# Editing a nanobody against a Paraburkholderia antitoxin domain

This site asks a binder to cover aromatic side chains while accommodating the charged and hydroxyl groups scattered among them, on a surface of helices edged by loops. The target is an antitoxin Xre/MbcA/ParS-like toxin-binding domain-containing protein from Paraburkholderia. Nothing was measured: all structures and binding outcomes here came from computation.

Target sequence: MESDRDESRRVSINFRDELLAKDWPDAKRVAESAGIQPGSNPDQYLGHLRSSGAMLGVWSAPERAYRYPDFQFNSYGALRTEVSDLLKLLPSDEEDRGGWRRVFWLYSPHALLNGETPAHVFVIEPQRVLDAARREFGEPNECW

Starting nanobody: EVQLVESGGGLVQAGGSLRLSCVASGITVGLSFLAWYRQPPGNERDWVATIFNERTYYADSVKGRFTVSRDNAKNTLYLQMNSLEPEDTATYYCWDFFSDIWGQGTLVTVSS

Predicted complex (target, then binder):
Amino acid sequence: MESDRDESRRVSINFRDELLAKDWPDAKRVAESAGIQPGSNPDQYLGHLRSSGAMLGVWSAPERAYRYPDFQFNSYGALRTEVSDLLKLLPSDEEDRGGWRRVFWLYSPHALLNGETPAHVFVIEPQRVLDAARREFGEPNECW
Amino acid sequence: EVQLVESGGGLVQAGGSLRLSCVASGITVGLSFLAWYRQPPGNERDWVATIFNERTYYADSVKGRFTVSRDNAKNTLYLQMNSLEPEDTATYYCWDFFSDIWGQGTLVTVSS
Repeated sequence: MESDRDESRRVSINFRDELLAKDWPDAKRVAESAGIQPGSNPDQYLGHLRSSGAMLGVWSAPERAYRYPDFQFNSYGALRTEVSDLLKLLPSDEEDRGGWRRVFWLYSPHALLNGETPAHVFVIEPQRVLDAARREFGEPNECW
Repeated sequence: EVQLVESGGGLVQAGGSLRLSCVASGITVGLSFLAWYRQPPGNERDWVATIFNERTYYADSVKGRFTVSRDNAKNTLYLQMNSLEPEDTATYYCWDFFSDIWGQGTLVTVSS
């Protein structure tokens, strides 16, 4: 059995590919489900929502398009009101145009959530996810 | 611009300890899939340890001796290396999966 010299890269790529296989909606599908009439360009409309911090999208290089993770939408396809609050708590990097740093966090198990993913818990108990994000990325508590 | 800068390398005797640092800018360490790799002289780069979220992973050759950690407030990744052996001699690099950026490396030499 050979050791894999680049195991970390392979694990990371496999996880990203697994998430892309979830077939999250594109901009047109999001707009249709939410009853939004974005004029002639749903991609431009949702692009504005991404840039303003109202919605999270990930760039799919194979498809050359953004996909919108499903944790954000209720069963009717409407955007959950807590999404913008969550995105304000998750750090935004200069080069986070692809959205993947936040999505990896959202879809990975987290100890503060008893080993469940933030994306799963957010659908049921969004305040627990907001609290976990605040504890991880907020200002440290002072000892005094 | 994304930068990763390693430090803390040096000469240490076998059995000794050393702590490496990787200071990041342009990315947030707490949202990053970060790893330490090492390149022994004349050999290919090998994986050492990974940290992502609250999970850590180690190559079998360093398990129990090395500890990867991070400090979100200082935006810094650490590698604590204990019980060092001459075969741990290498240039150590930190790496961020999302940006695919490597640091410049820091040399660790373990003498017998």

Residues are numbered sequentially along each chain, not by an antibody scheme. Every edit was to the binder, and each step was compared with the current lead, the best design up to that point.

## Step 1: F33→S

F33→S in CDR1 greatly improved predicted binding and was carried forward. The phenylalanine had rested against target S12 and F104; serine hydrogen-bonded to S12 instead. Binder N53 also gained hydrogen bonds to target S108 and the F104 backbone, suggesting that removing the ring let CDR2 settle more favorably.

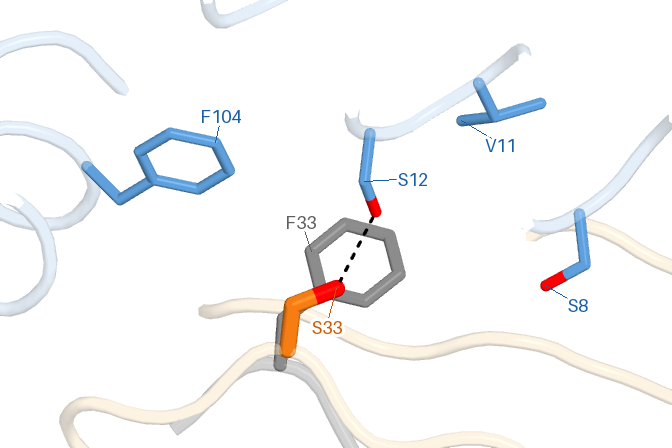
F33→S near target S12 and F104, with the old side chain gray, the new one orange and target residues blue. Dashes in these pictures mark polar contacts in a single prediction; a bond that most other predictions lack is treated as absent in the text.

## Step 2: L31→Q

L31→Q in CDR1 scored far below the current lead. Leucine had touched target P91, W105 and F137. Glutamine kept P91 and F137 and reached R101 and R102, but lost W105. Its long polar side chain may have fitted this partly aromatic pocket poorly.

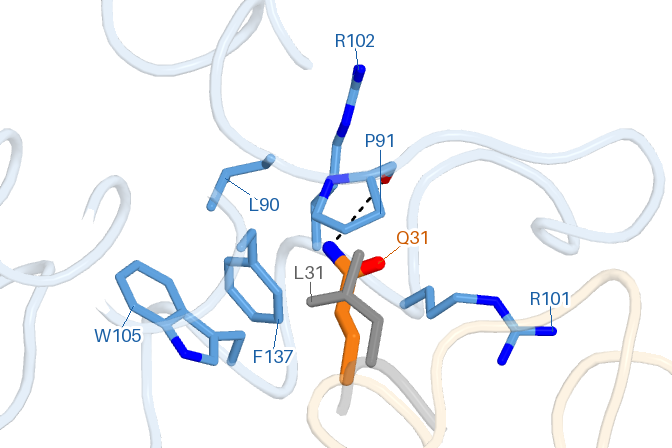
L31→Q among target P91, R101, R102, W105 and F137.

## Step 3: G30→P

The predicted effect of G30→P in CDR1 was negative. Glycine had only grazed target W105, E136 and F137, whereas proline lay against the latter two. Closer contact did not explain the decline; proline may have restricted a backbone that needed glycine's freedom.

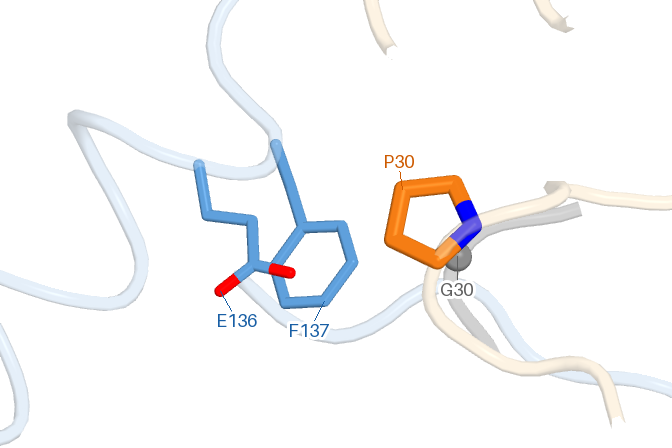
G30→P beside target E136 and F137.

## Step 4: T28→D + E54→Y + S99→T

T28→D + E54→Y + S99→T reduced predicted binding. In CDR1, aspartate kept target P91 but lost F137. In CDR2, tyrosine still touched target H110 and A111 but lacked glutamate's hydrogen bond to the A111 backbone. In CDR3, threonine gave up serine's contact with target E95. Any of these losses could have contributed.

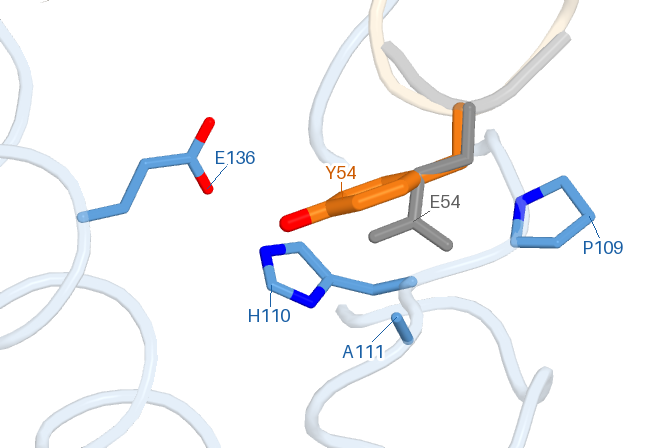
E54→Y beside target H110 and A111.

## Step 5: D100→W

D100→W in CDR3 left predicted binding essentially unchanged and was not retained. A salt bridge to target R9 gave way to tryptophan packing against the same residue. Arginine can pair with either a carboxylate or an aromatic face, so the exchange may have been roughly even.

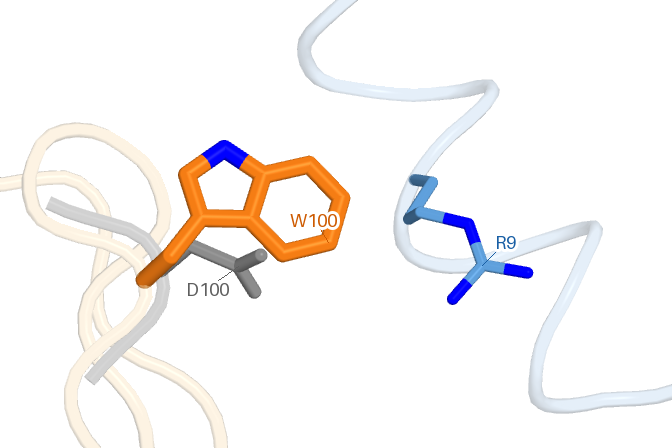
D100→W beside target R9.

## Step 6: F97→L

F97→L in CDR3 made a much poorer predicted binder. Phenylalanine had covered target S12 and I13, while leucine reached only S12. The ring's length and broad face were probably needed to meet the hydrophobic I13.

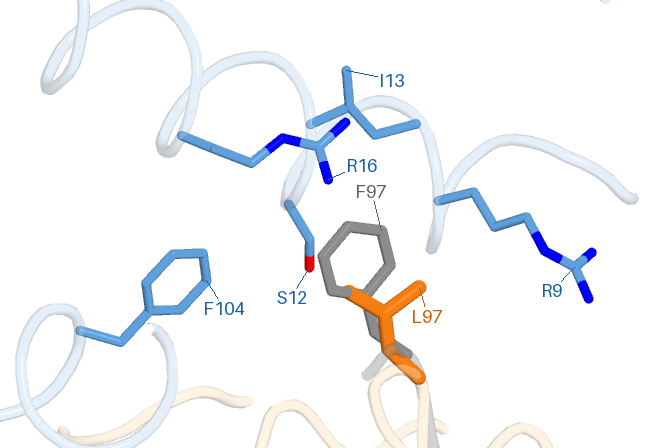
F97→L near target S12 and I13.

## Step 7: T28→I + S32→T + F98→H

With T28→I + S32→T + F98→H, predicted binding fell sharply. The CDR1 replacements preserved their contacts, I28 with target P91 and F137, and T32 with target R101. In CDR3, histidine still met target W100, R101 and F104. The contacts offered little explanation, although a more polar ring may have suited those aromatic neighbors less well.

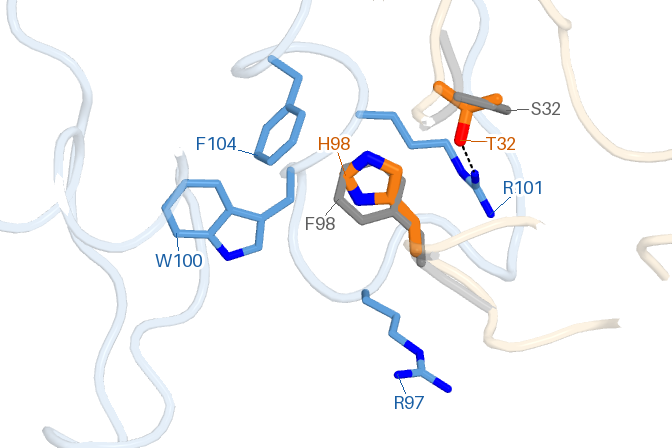
F98→H and S32→T near target W100, R101 and F104.

## Step 8: S32→W + S33→H + F98→Y

S32→W + S33→H + F98→Y had a strongly negative predicted effect. Tryptophan lost serine's hydrogen bond to target R101 and found no stable partner. Histidine kept the bond to target S12 and added packing on F104, while tyrosine lost F104 but bonded to the target W100 backbone. Binder R70 also lost its salt bridge to target E136. The added bulk may collectively have shifted the fit.

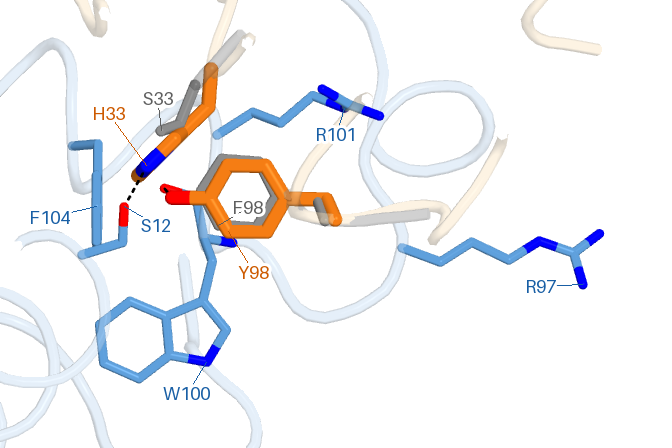
F98→Y and S33→H near target S12, W100, R101 and F104.

## Step 9: L31→V

L31→V scored below the current lead. Valine retained leucine's contacts with target P91, W105 and F137 and added R101, so lost partners could not explain it. Branching close to the backbone may have filled the pocket less well.

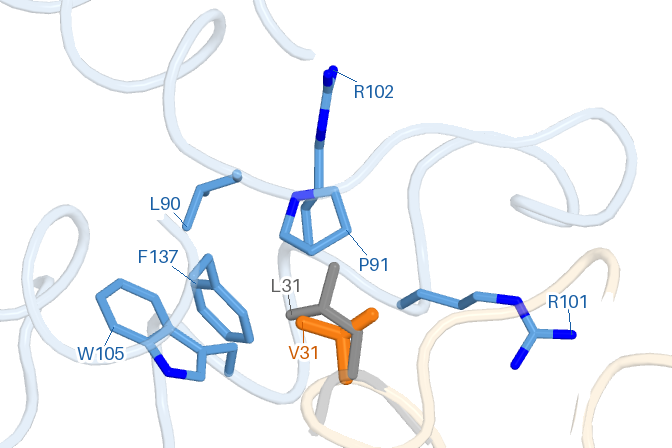
L31→V among target P91, R101, W105 and F137.

## Step 10: N53→P

Predicted binding was reduced by N53→P in CDR2. Asparagine had hydrogen-bonded to target S108 and the F104 backbone; proline kept only the packing against W105. Proline cannot donate hydrogen bonds, which probably accounted for the loss.

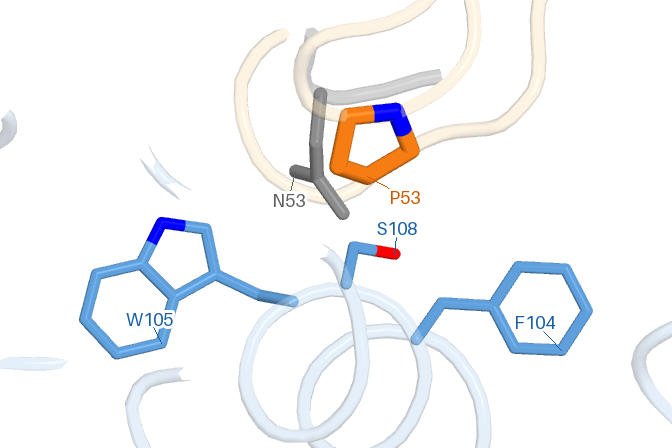
N53→P beside target F104, W105 and S108.

## Step 11: I27→F + S32→D + T50→S

I27→F + S32→D + T50→S produced a far poorer predicted binder. Previously, I27 had leaned on target R101, S32 had hydrogen-bonded to it, and T50 in CDR2 had bonded to target S8. The variant could not be placed reliably, leaving its contacts and the responsible edit unknown.

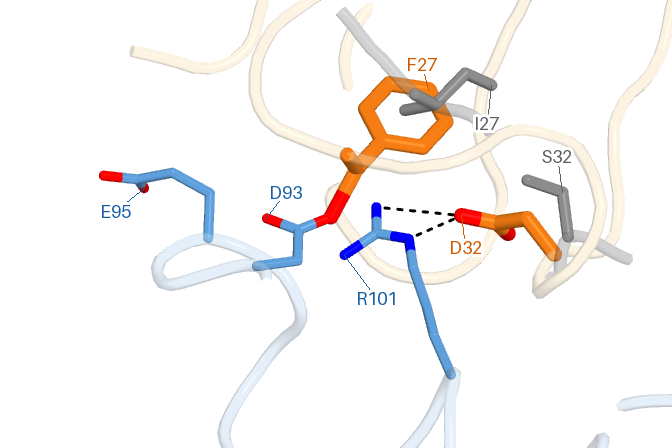
I27→F and S32→D near target D93, E95 and R101.

## Step 12: F52→L

F52→L in CDR2 scored far above the current lead and replaced it. Leucine kept the contacts with target F15 and F104 but released V11. Binder E54 gained a hydrogen bond to target H110, and framework E44 a salt bridge to target R5. A smaller hydrophobic side chain may have let the surfaces close more comfortably.

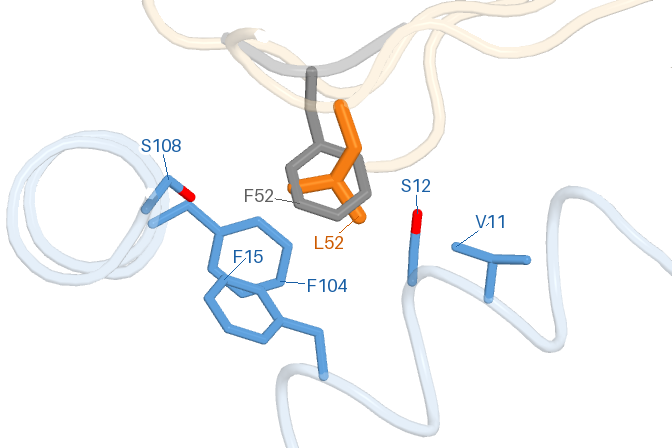
F52→L among target V11, F15 and F104.

## Step 13: L31→D

The predicted effect of L31→D was strongly negative. Leucine had by then been touching target P91, R101, R102, W105 and F137; the variant had no dependable binding orientation. Burying a carboxylate beside the aromatic rings was probably costly, despite the nearby arginines.

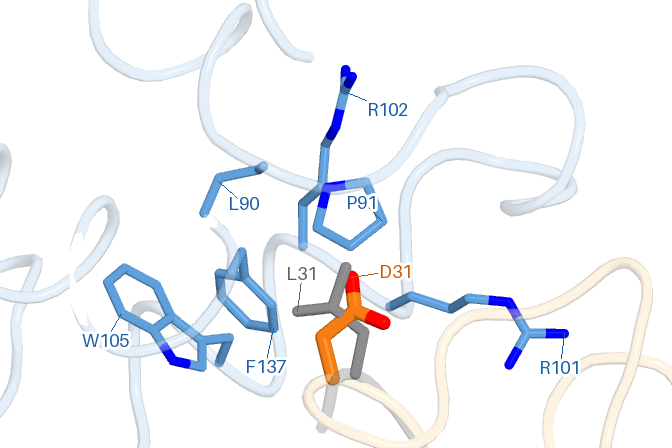
L31→D among target P91, R101, R102, W105 and F137.

## Step 14: G26→R + L31→R + A35→L

G26→R + L31→R + A35→L, all in CDR1, greatly reduced predicted binding. G26 had skimmed target D93 and E94, A35 had skimmed target S8, and L31 had occupied its pocket. No trustworthy complex emerged. Crowding, or repulsion between binder R31 and target R101, was plausible but was not isolated.

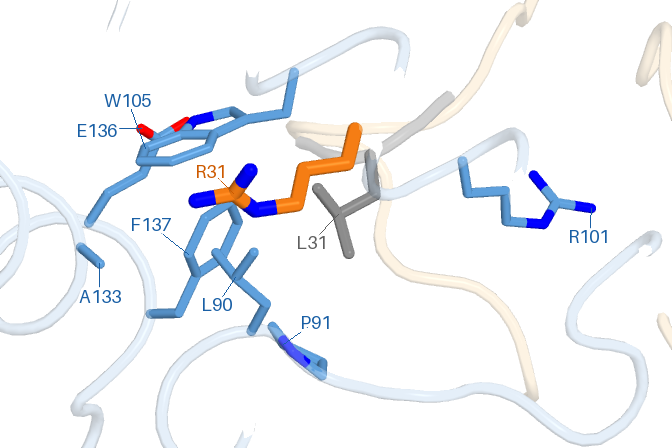
L31→R, overlaid on the earlier design's pose, near target P91, R101, W105 and F137.

## Step 15: G26→P + L31→N + T50→G

G26→P + L31→N + T50→G gave a better predicted binder, and all three edits were kept. Proline made no lasting target contact. Asparagine retained target P91, R101, W105 and F137 and added a hydrogen bond to the P91 backbone. Glycine lost threonine's bond to target S8, but framework W47 gained one, and Y37 bonded to target D6. Neutral and shaped much like leucine, asparagine may have fitted where glutamine and aspartate did not, though no edit could be credited alone.

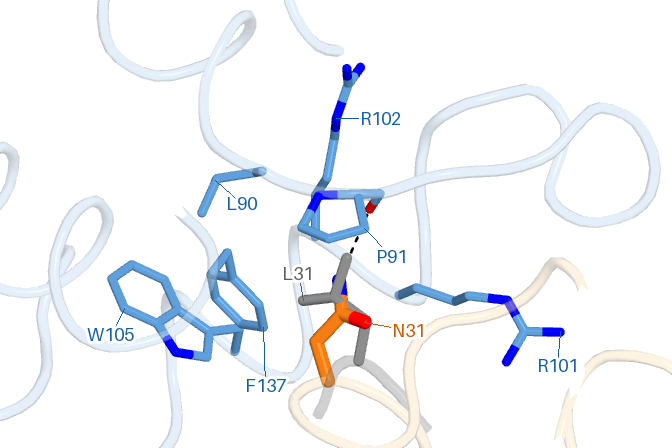
L31→N among target P91, R101, W105 and F137.

## Step 16: I27→L + T28→V + F98→L

I27→L + T28→V + F98→L scored far below the current lead. I27 had contacted target D93 and R101, T28 target P91 and F137, and F98 target W100, R101 and F104. The variant's placement was too uncertain to assign contacts. Losing the aromatic ring was one possible cause among the three edits.

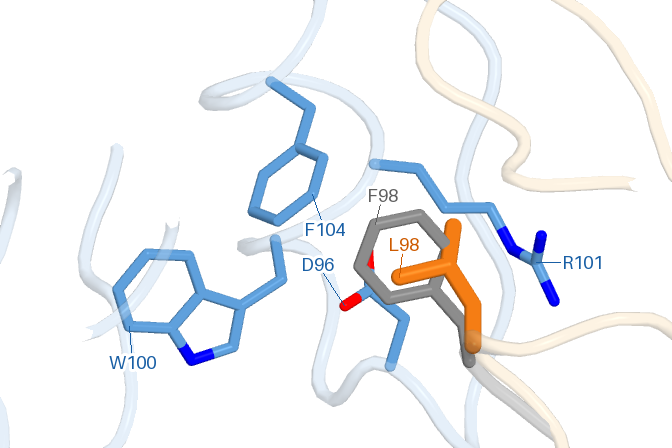
F98→L, overlaid on the earlier design's pose, near target W100, R101 and F104.

## What the predictions favor

The best design combined G26→P + L31→N + F33→S + T50→G + F52→L. It was a far better predicted binder than the start, with a confidently modelled interface.

Final nanobody: EVQLVESGGGLVQAGGSLRLSCVASPITVGNSSLAWYRQPPGNERDWVAGILNERTYYADSVKGRFTVSRDNAKNTLYLQMNSLEPEDTATYYCWDFFSDIWGQGTLVTVSS

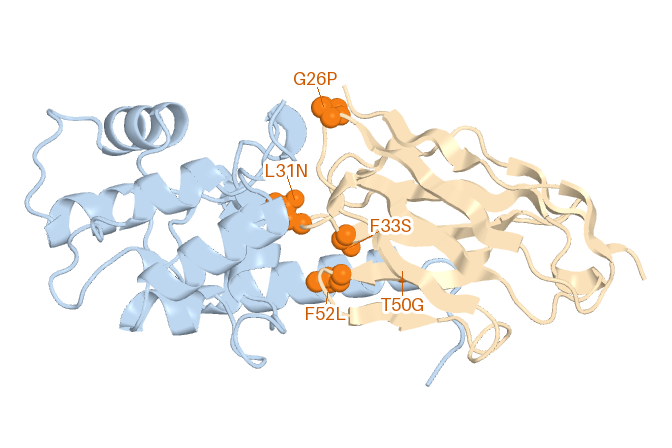
The final complex, with the target pale blue, the binder pale orange and side chains changed from the start as orange spheres.

The predictions favored modest bulk around target F104: a small hydrogen-bonding residue at binder 33, facing target S12, and leucine at 52, against target F15. They favored phenylalanine at binder 97 to reach target I13. F98 also seemed worth keeping, although it was only replaced alongside other edits.

The pocket formed by target P91, W105 and F137 appeared to suit a neutral, leucine-shaped residue at binder 31, including asparagine in the combination tested. Glutamine, valine and aspartate were disfavored there, as was proline at binder 30 or at 53, where asparagine supplied hydrogen bonds.

Polar pairings completed the modelled interface: binder S32 and D96 with target R101, D46 with target R5, and R70 with target E136. Binder 100 accepted either an acid or an aromatic ring against target R9. Overall, the predictions favored matching shape and satisfying polar groups over simply adding bulk or contacts.